# Minibinder mutations against molybdopterin converting factor 2 (subunit 1)

The target was molybdopterin converting factor 2 (subunit 1) from Legionellaceae.

Target sequence: MYEYQLIEFSSERKEIQLVSNKSNLQQILAEFYKEKYEQLFDEEGCSKGYISVFINSKQMTSTKDITLRSNDEICIVASISGG

Starting binder sequence: MSILEFIREFLREQGAIEVRVFEAEAEEEEEEGASSVLIFRDPNGNEIVFLVRRVDGVSFLVIQIYDEEGRLTAESIAESIEELEERLRELAAQ

All structures and effects described here were computed, and none was confirmed by experiment.

## F22E and G70Y

Binder Phe22, in strand 1, rested against the target's Phe54, Ser57 and Cys75, while loop residue Gly70 shared a backbone hydrogen bond with target Arg13. Predicted affinity decreased when they became glutamate and tyrosine, and the starting sequence remained the parent.

The mutant could not be placed on the target with confidence, so its contacts were unknown. A charge on a largely nonpolar patch or the loss of a flexible glycine could each have been responsible.

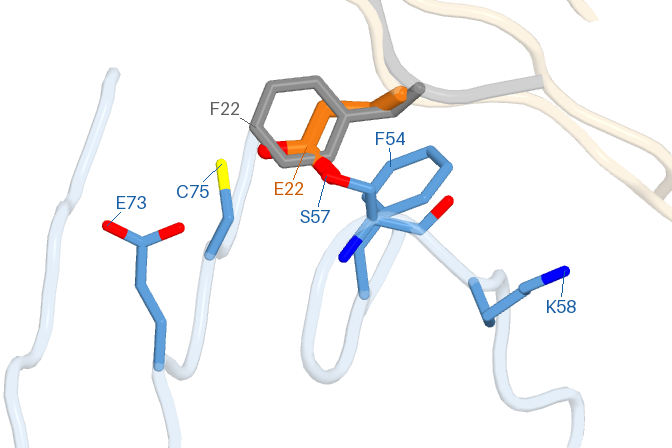
Close-up of F22E near target Phe54, Ser57, Lys58, Glu73 and Cys75, with the old side chain gray, the new one orange and target residues blue. Only one of the repeated predictions is pictured each time, with dashes for its possible hydrogen bonds; the description keeps to bonds found in a majority of the models.

## A24T

Ala24, in the binder loop after strand 1, only grazed target Gln59. Threonine was predicted to be harmless but offered no clear gain, and it was not adopted. It formed a hydrogen bond to Gln59, which apparently counted for little on its own.

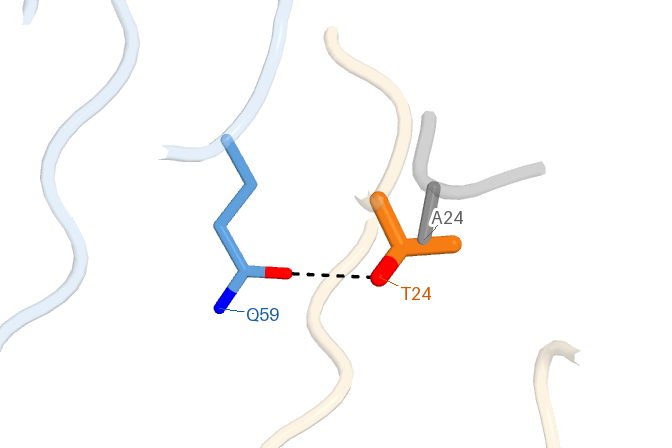
A24T beside target Gln59.

## A24T and E75N

This mutant combined A24T, next to target Gln59, with a mutation in binder strand 5. There, Glu75 lay against target Ser81 and hydrogen-bonded to Ser79, Ser81 and the backbone of Ile80 and Ser81. Predicted affinity rose, and both mutations entered the parent sequence.

Thr24 bonded to Gln59 and packed against it. Asn75 made only light contact with Ile80 and Ser81, but binder Gln64 now packed on Ile80 and bonded to its backbone. Since A24T alone had been neutral, the gain probably came from E75N or the pairing. The shorter, uncharged side chain may have let the target's C-terminal tail settle against Gln64.

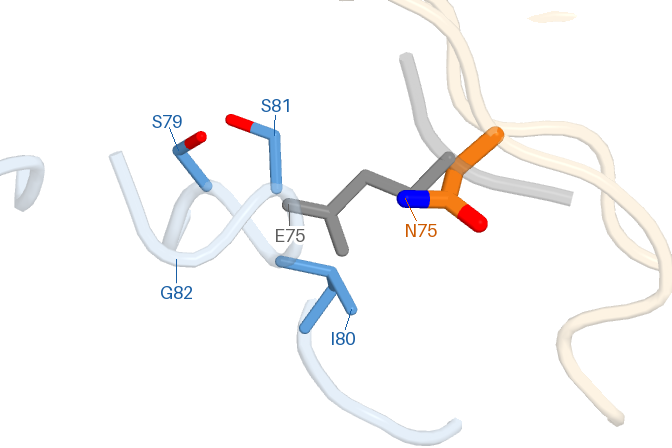
E75N with target Ser79, Ile80, Ser81 and Gly82.

## V21I and E23I

In binder strand 1, Val21 brushed target Ser57, and the backbone of Glu23 hydrogen-bonded to those of Ser57 and Gln59. Placing isoleucine at both positions was predicted to be harmful, and the pair was dropped.

Ile21 remained peripheral, while Ile23 lost the backbone bonds and only skimmed target Phe54, Ser57 and Gln59. The branched side chains may have shifted the strand out of bonding position, though their separate effects were unknown.

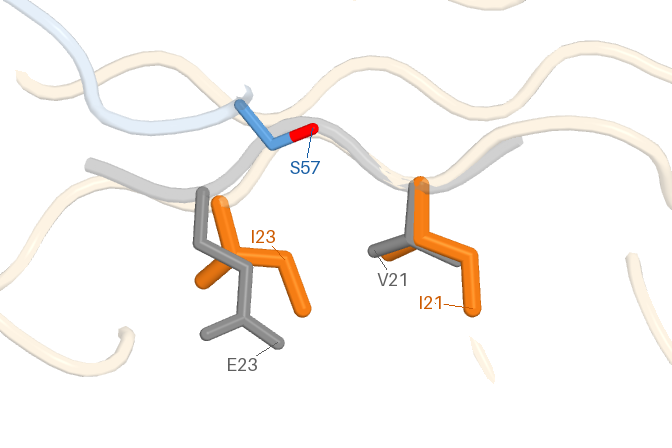
E23I and V21I near target Ser57.

## S35L

Ser35, in binder strand 2, hydrogen-bonded to target Ser52 and Gln59 and also held Gln59 through its backbone. With leucine there, predicted affinity fell, so serine stayed.

Leu35 packed on target Phe54 but made none of those bonds. Binder Gly33 also lost its backbone bond to Gln59, and binder Arg41 came close to the like-charged target Arg13. Leucine was probably too bulky to let strand 2 lie close to the target.

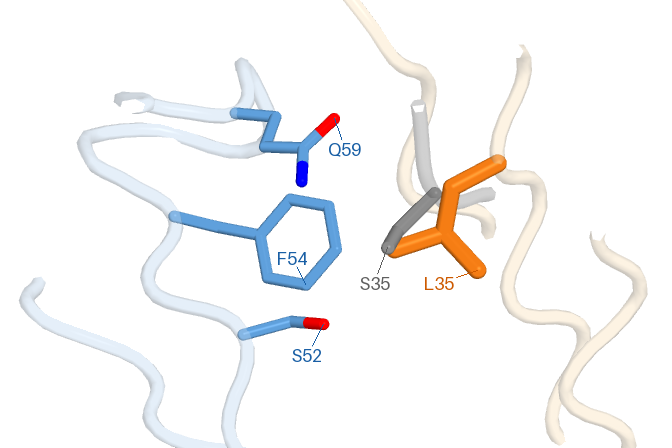
S35L among target Ser52, Phe54 and Gln59.

## F22M

Binder Phe22, which covered target Phe54, Ser57 and Cys75, was replaced by methionine. Predicted affinity increased, and Met22 was carried forward.

Methionine covered the same residues, and binder Arg20 lost a hydrogen bond to Ser57, so the contacts did not explain the gain. A flexible nonpolar chain may simply have fitted the patch better than a rigid ring.

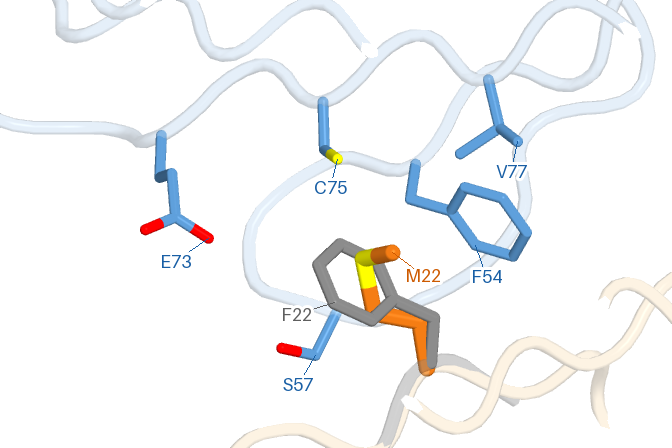
F22M with target Phe54, Ser57, Glu73, Cys75 and Val77.

## M22F and T24P

Binder Met22, on the target's Phe54 patch, went back to phenylalanine, and Thr24, which bonded to and packed on target Gln59, became proline. Predicted affinity was essentially unchanged, and the parent sequence stood.

Phe22 resumed its earlier packing, whereas Pro24 only grazed target Lys58 and Gln59. Either proline offset the reversal, or the preference for methionine depended on its surroundings.

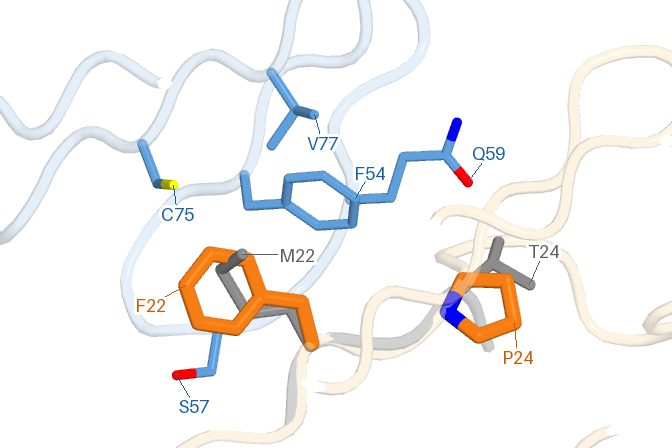
M22F and T24P with target Phe54, Ser57, Gln59, Cys75 and Val77.

## E23Q and S35D

Binder Glu23 paired its backbone with target Ser57 and Gln59, and Ser35 bonded to target Ser52 and Gln59. Glutamine and aspartate in their places left predicted affinity about level, and neither was kept.

Gln23 preserved the backbone pairing, suggesting that the charge there was dispensable. Asp35 retained serine's bonding partners and also packed on Gln59. Unlike leucine, this short polar residue seemed to fit without disturbing the strand.

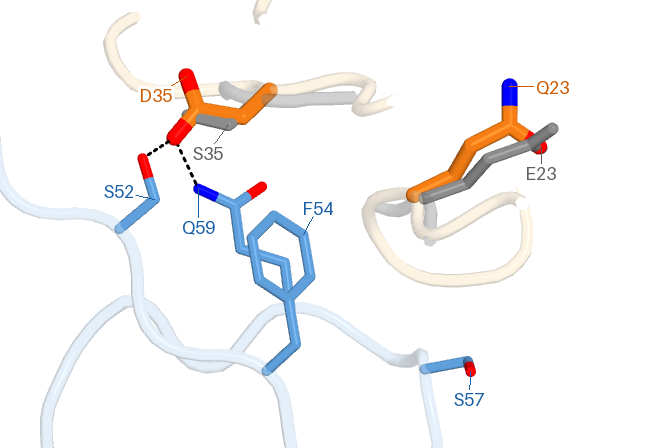
S35D and E23Q with target Ser52, Phe54, Ser57 and Gln59.

## R20K and S35A

Arg20, in binder strand 1, formed a salt bridge with target Glu73, while the Ser35 side chain supplied hydrogen bonds at target Ser52 and Gln59. The change to lysine and alanine was predicted to be helpful, and this mutant became the parent sequence.

Lys20 maintained the salt bridge, and Ala35 kept only the backbone bond to Gln59. The gain could not be assigned to either mutation, but the serine hydroxyl appeared unnecessary. Across serine, leucine, aspartate and alanine, the likeliest requirement was a side chain compact enough to preserve that backbone bond.

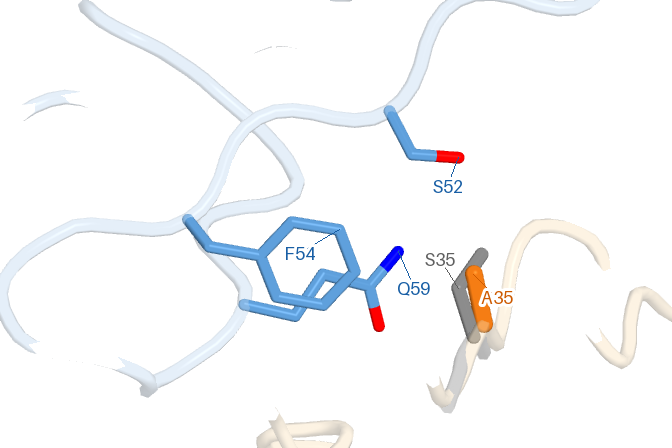
S35A with target Ser52, Phe54 and Gln59.

## T24Y and V55I

Binder Thr24, bonded to and packed on target Gln59, became tyrosine. Val55, in strand 3 with no stable target contact, became isoleucine. Predicted affinity fell, and both were discarded.

Tyr24 still lay against Gln59 but lacked the hydrogen bond, and Ile55 stayed clear of the target. Alanine and proline had been tolerated without that bond, so the ring's bulk was a likelier cause, although an indirect effect of V55I remained possible.

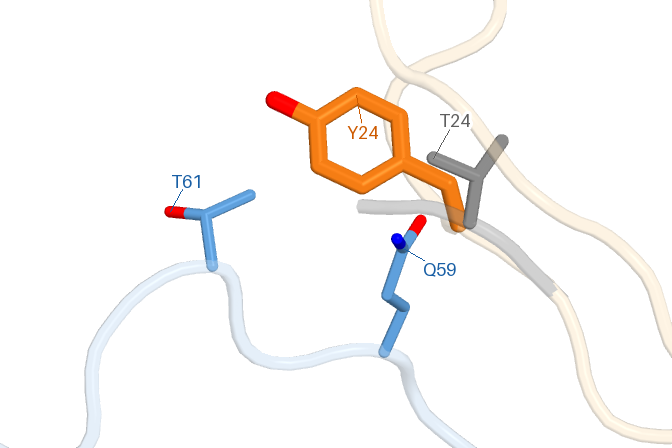
T24Y near target Gln59 and Thr61.

## V21A

Val21 of binder strand 1 had only marginal contact with target Ser57. Trimming it to alanine made no real difference to predicted affinity, and valine was retained. Ala21 touched Ser57 just as lightly, suggesting that this side chain contributed little to the interface.

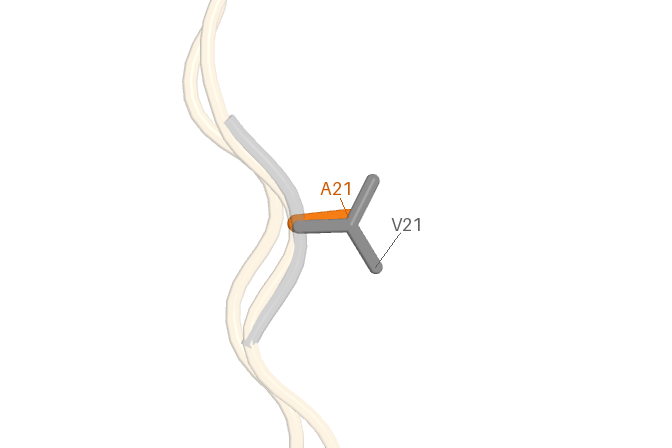
V21A, with no target residue close enough to be drawn.

## E47N and V62A

Glu47, in binder strand 3, packed against target Arg13 and formed a salt bridge with it. Val62, in strand 4, rested on target Ser79. Shortening them to asparagine and alanine was predicted to be harmless, though not helpful, and the parent sequence was unchanged.

Both new residues largely withdrew from their partners, while binder Val37 gained packing on target Val77. The salt bridge may have been worth little, or its loss may have been offset by V62A.

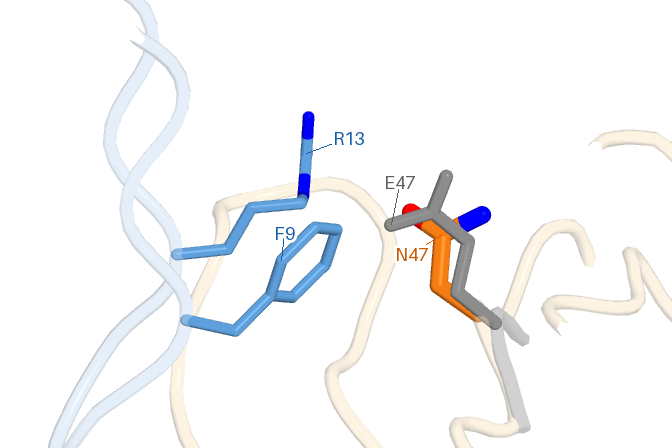
E47N with target Phe9 and Arg13.

## E28Q and S36N

Neither Glu28, in the binder's acidic loop, nor Ser36, in strand 2, touched the target consistently. When they became glutamine and asparagine, predicted affinity increased, and both were carried forward.

Gln28 just reached target Thr61, and Asn36 still made no lasting contact. So little contact did not account for the result, which may have reflected reduced charge in the loop or a subtle change in the binder's shape.

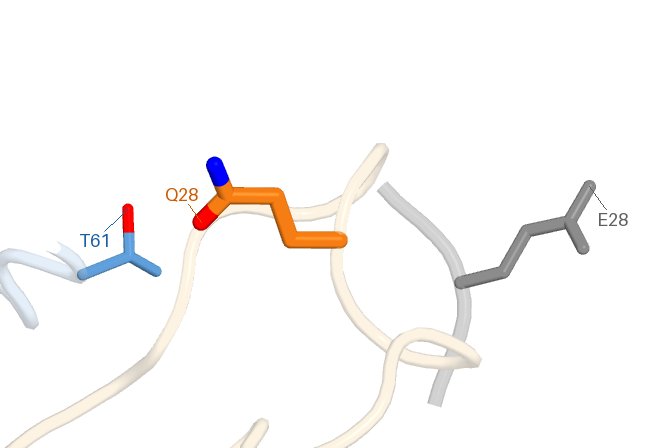
E28Q near target Thr61, with the old binder laid onto the new pose.

## V62A and I77T

By this stage binder Val62 only skimmed target Ser79 and Gly83, while Ile77, in strand 5, packed on target Ser81. Alanine and threonine at these sites produced a rise in predicted affinity and joined the parent sequence.

Ala62 lightly touched Ser79, and Thr77 lightly touched Ser81. Smaller, less hydrophobic residues may have suited the target's serine- and glycine-rich tail. V62A had also appeared in a neutral mutant, but neither mutation was tested alone, so the credit could not be divided.

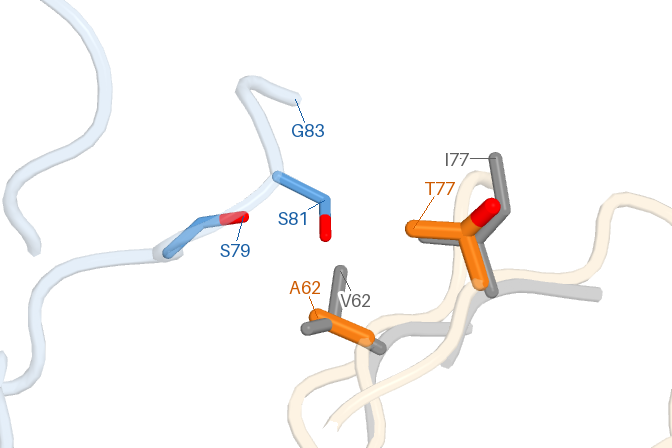
V62A and I77T with target Ser79, Ser81 and Gly83.

## A34I

Ala34, in binder strand 2, made only faint contact with target Gln59. Isoleucine caused a large decrease in predicted affinity and was rejected.

Ile34 itself hardly touched Gln59, but neighbouring Gly33 lost its backbone bond to that residue, and binder Phe60 lost its packing on target Gly83. The larger, branched side chain probably displaced the strand and disturbed the fit beyond it.

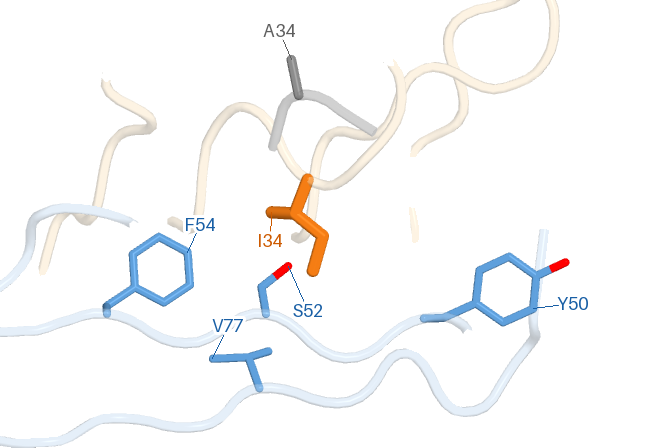
A34I with target Tyr50, Ser52, Phe54 and Val77, and the old binder laid onto the new pose.

## A34V and Y66H

Binder Ala34, at the fringe of target Gln59, became valine, and Tyr66 in strand 4 became histidine. The tyrosine had packed on target Phe9, Ser10, Glu12 and Arg13 and bonded to the Ser10 backbone. Predicted affinity fell sharply, and neither mutation was kept.

Val34 still only grazed Gln59, and His66 retained just the packing on Arg13. Binder Gln64 lost its bond to the target Ile80 backbone, though binder Arg53 gained one to target Ser52. Histidine probably lacked tyrosine's reach, but given the A34I result, branching at position 34 could also have caused much of the loss.

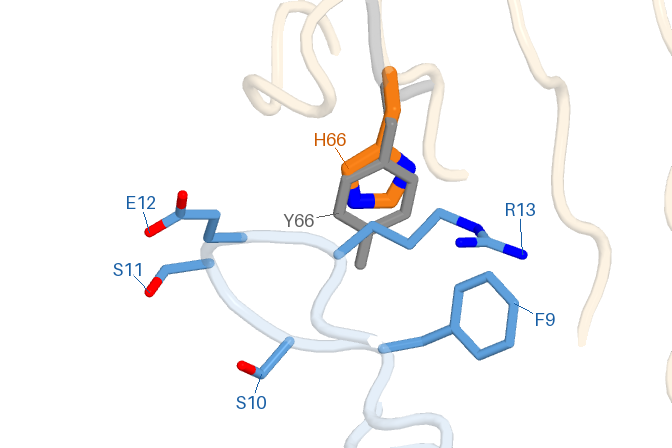
Y66H with target Phe9, Ser10, Ser11, Glu12 and Arg13.

## The resulting design

The best design carried R20K, F22M, A24T, E28Q, S35A, S36N, V62A, E75N and I77T. Its predicted affinity was far above that of the starting binder, and its interface was modelled with confidence.

Final binder sequence: MSILEFIREFLREQGAIEVKVMETEAEQEEEEGAANVLIFRDPNGNEIVFLVRRVDGVSFLAIQIYDEEGRLTANSTAESIEELEERLRELAAQ

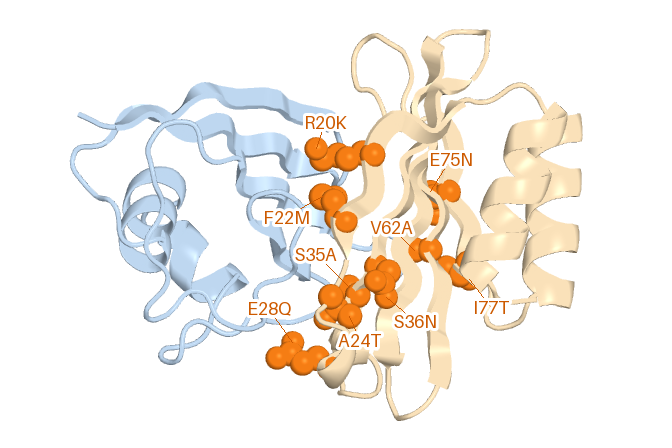
The final complex, with the target pale blue, the binder pale orange and side chains that differ from the start shown as orange spheres.

## What the predictions favored

Around target Ser57 and Gln59, the predictions favored intact backbone hydrogen bonds from binder positions 23, 33 and 35, with alanine at 34 and compact residues at 24 and 35. Nearby, they favored a nonpolar residue such as methionine at 22 on target Phe54 and Cys75. Position 20 stayed positive opposite target Glu73, and binder Val37, Ile39, Val49 and Leu51, never varied, supplied nonpolar packing on target Phe54, Phe9 and Val77.

At the target's Phe9 to Arg13 segment, the best design kept binder Tyr66, Gly70 and Glu47, although the Glu47 salt bridge appeared expendable. Along the target's tail, the predictions favored small or neutral polar residues at binder positions 62, 75 and 77, with Gln64 bonding to the backbone of target Ala78 and Ile80.

The clearest substitutions to avoid were isoleucine at binder position 34 and leucine at 35. Glutamate at 22, isoleucine at 23, tyrosine at 24 or 70, valine at 34 and histidine at 66 were also suspect, but each was seen only alongside another mutation.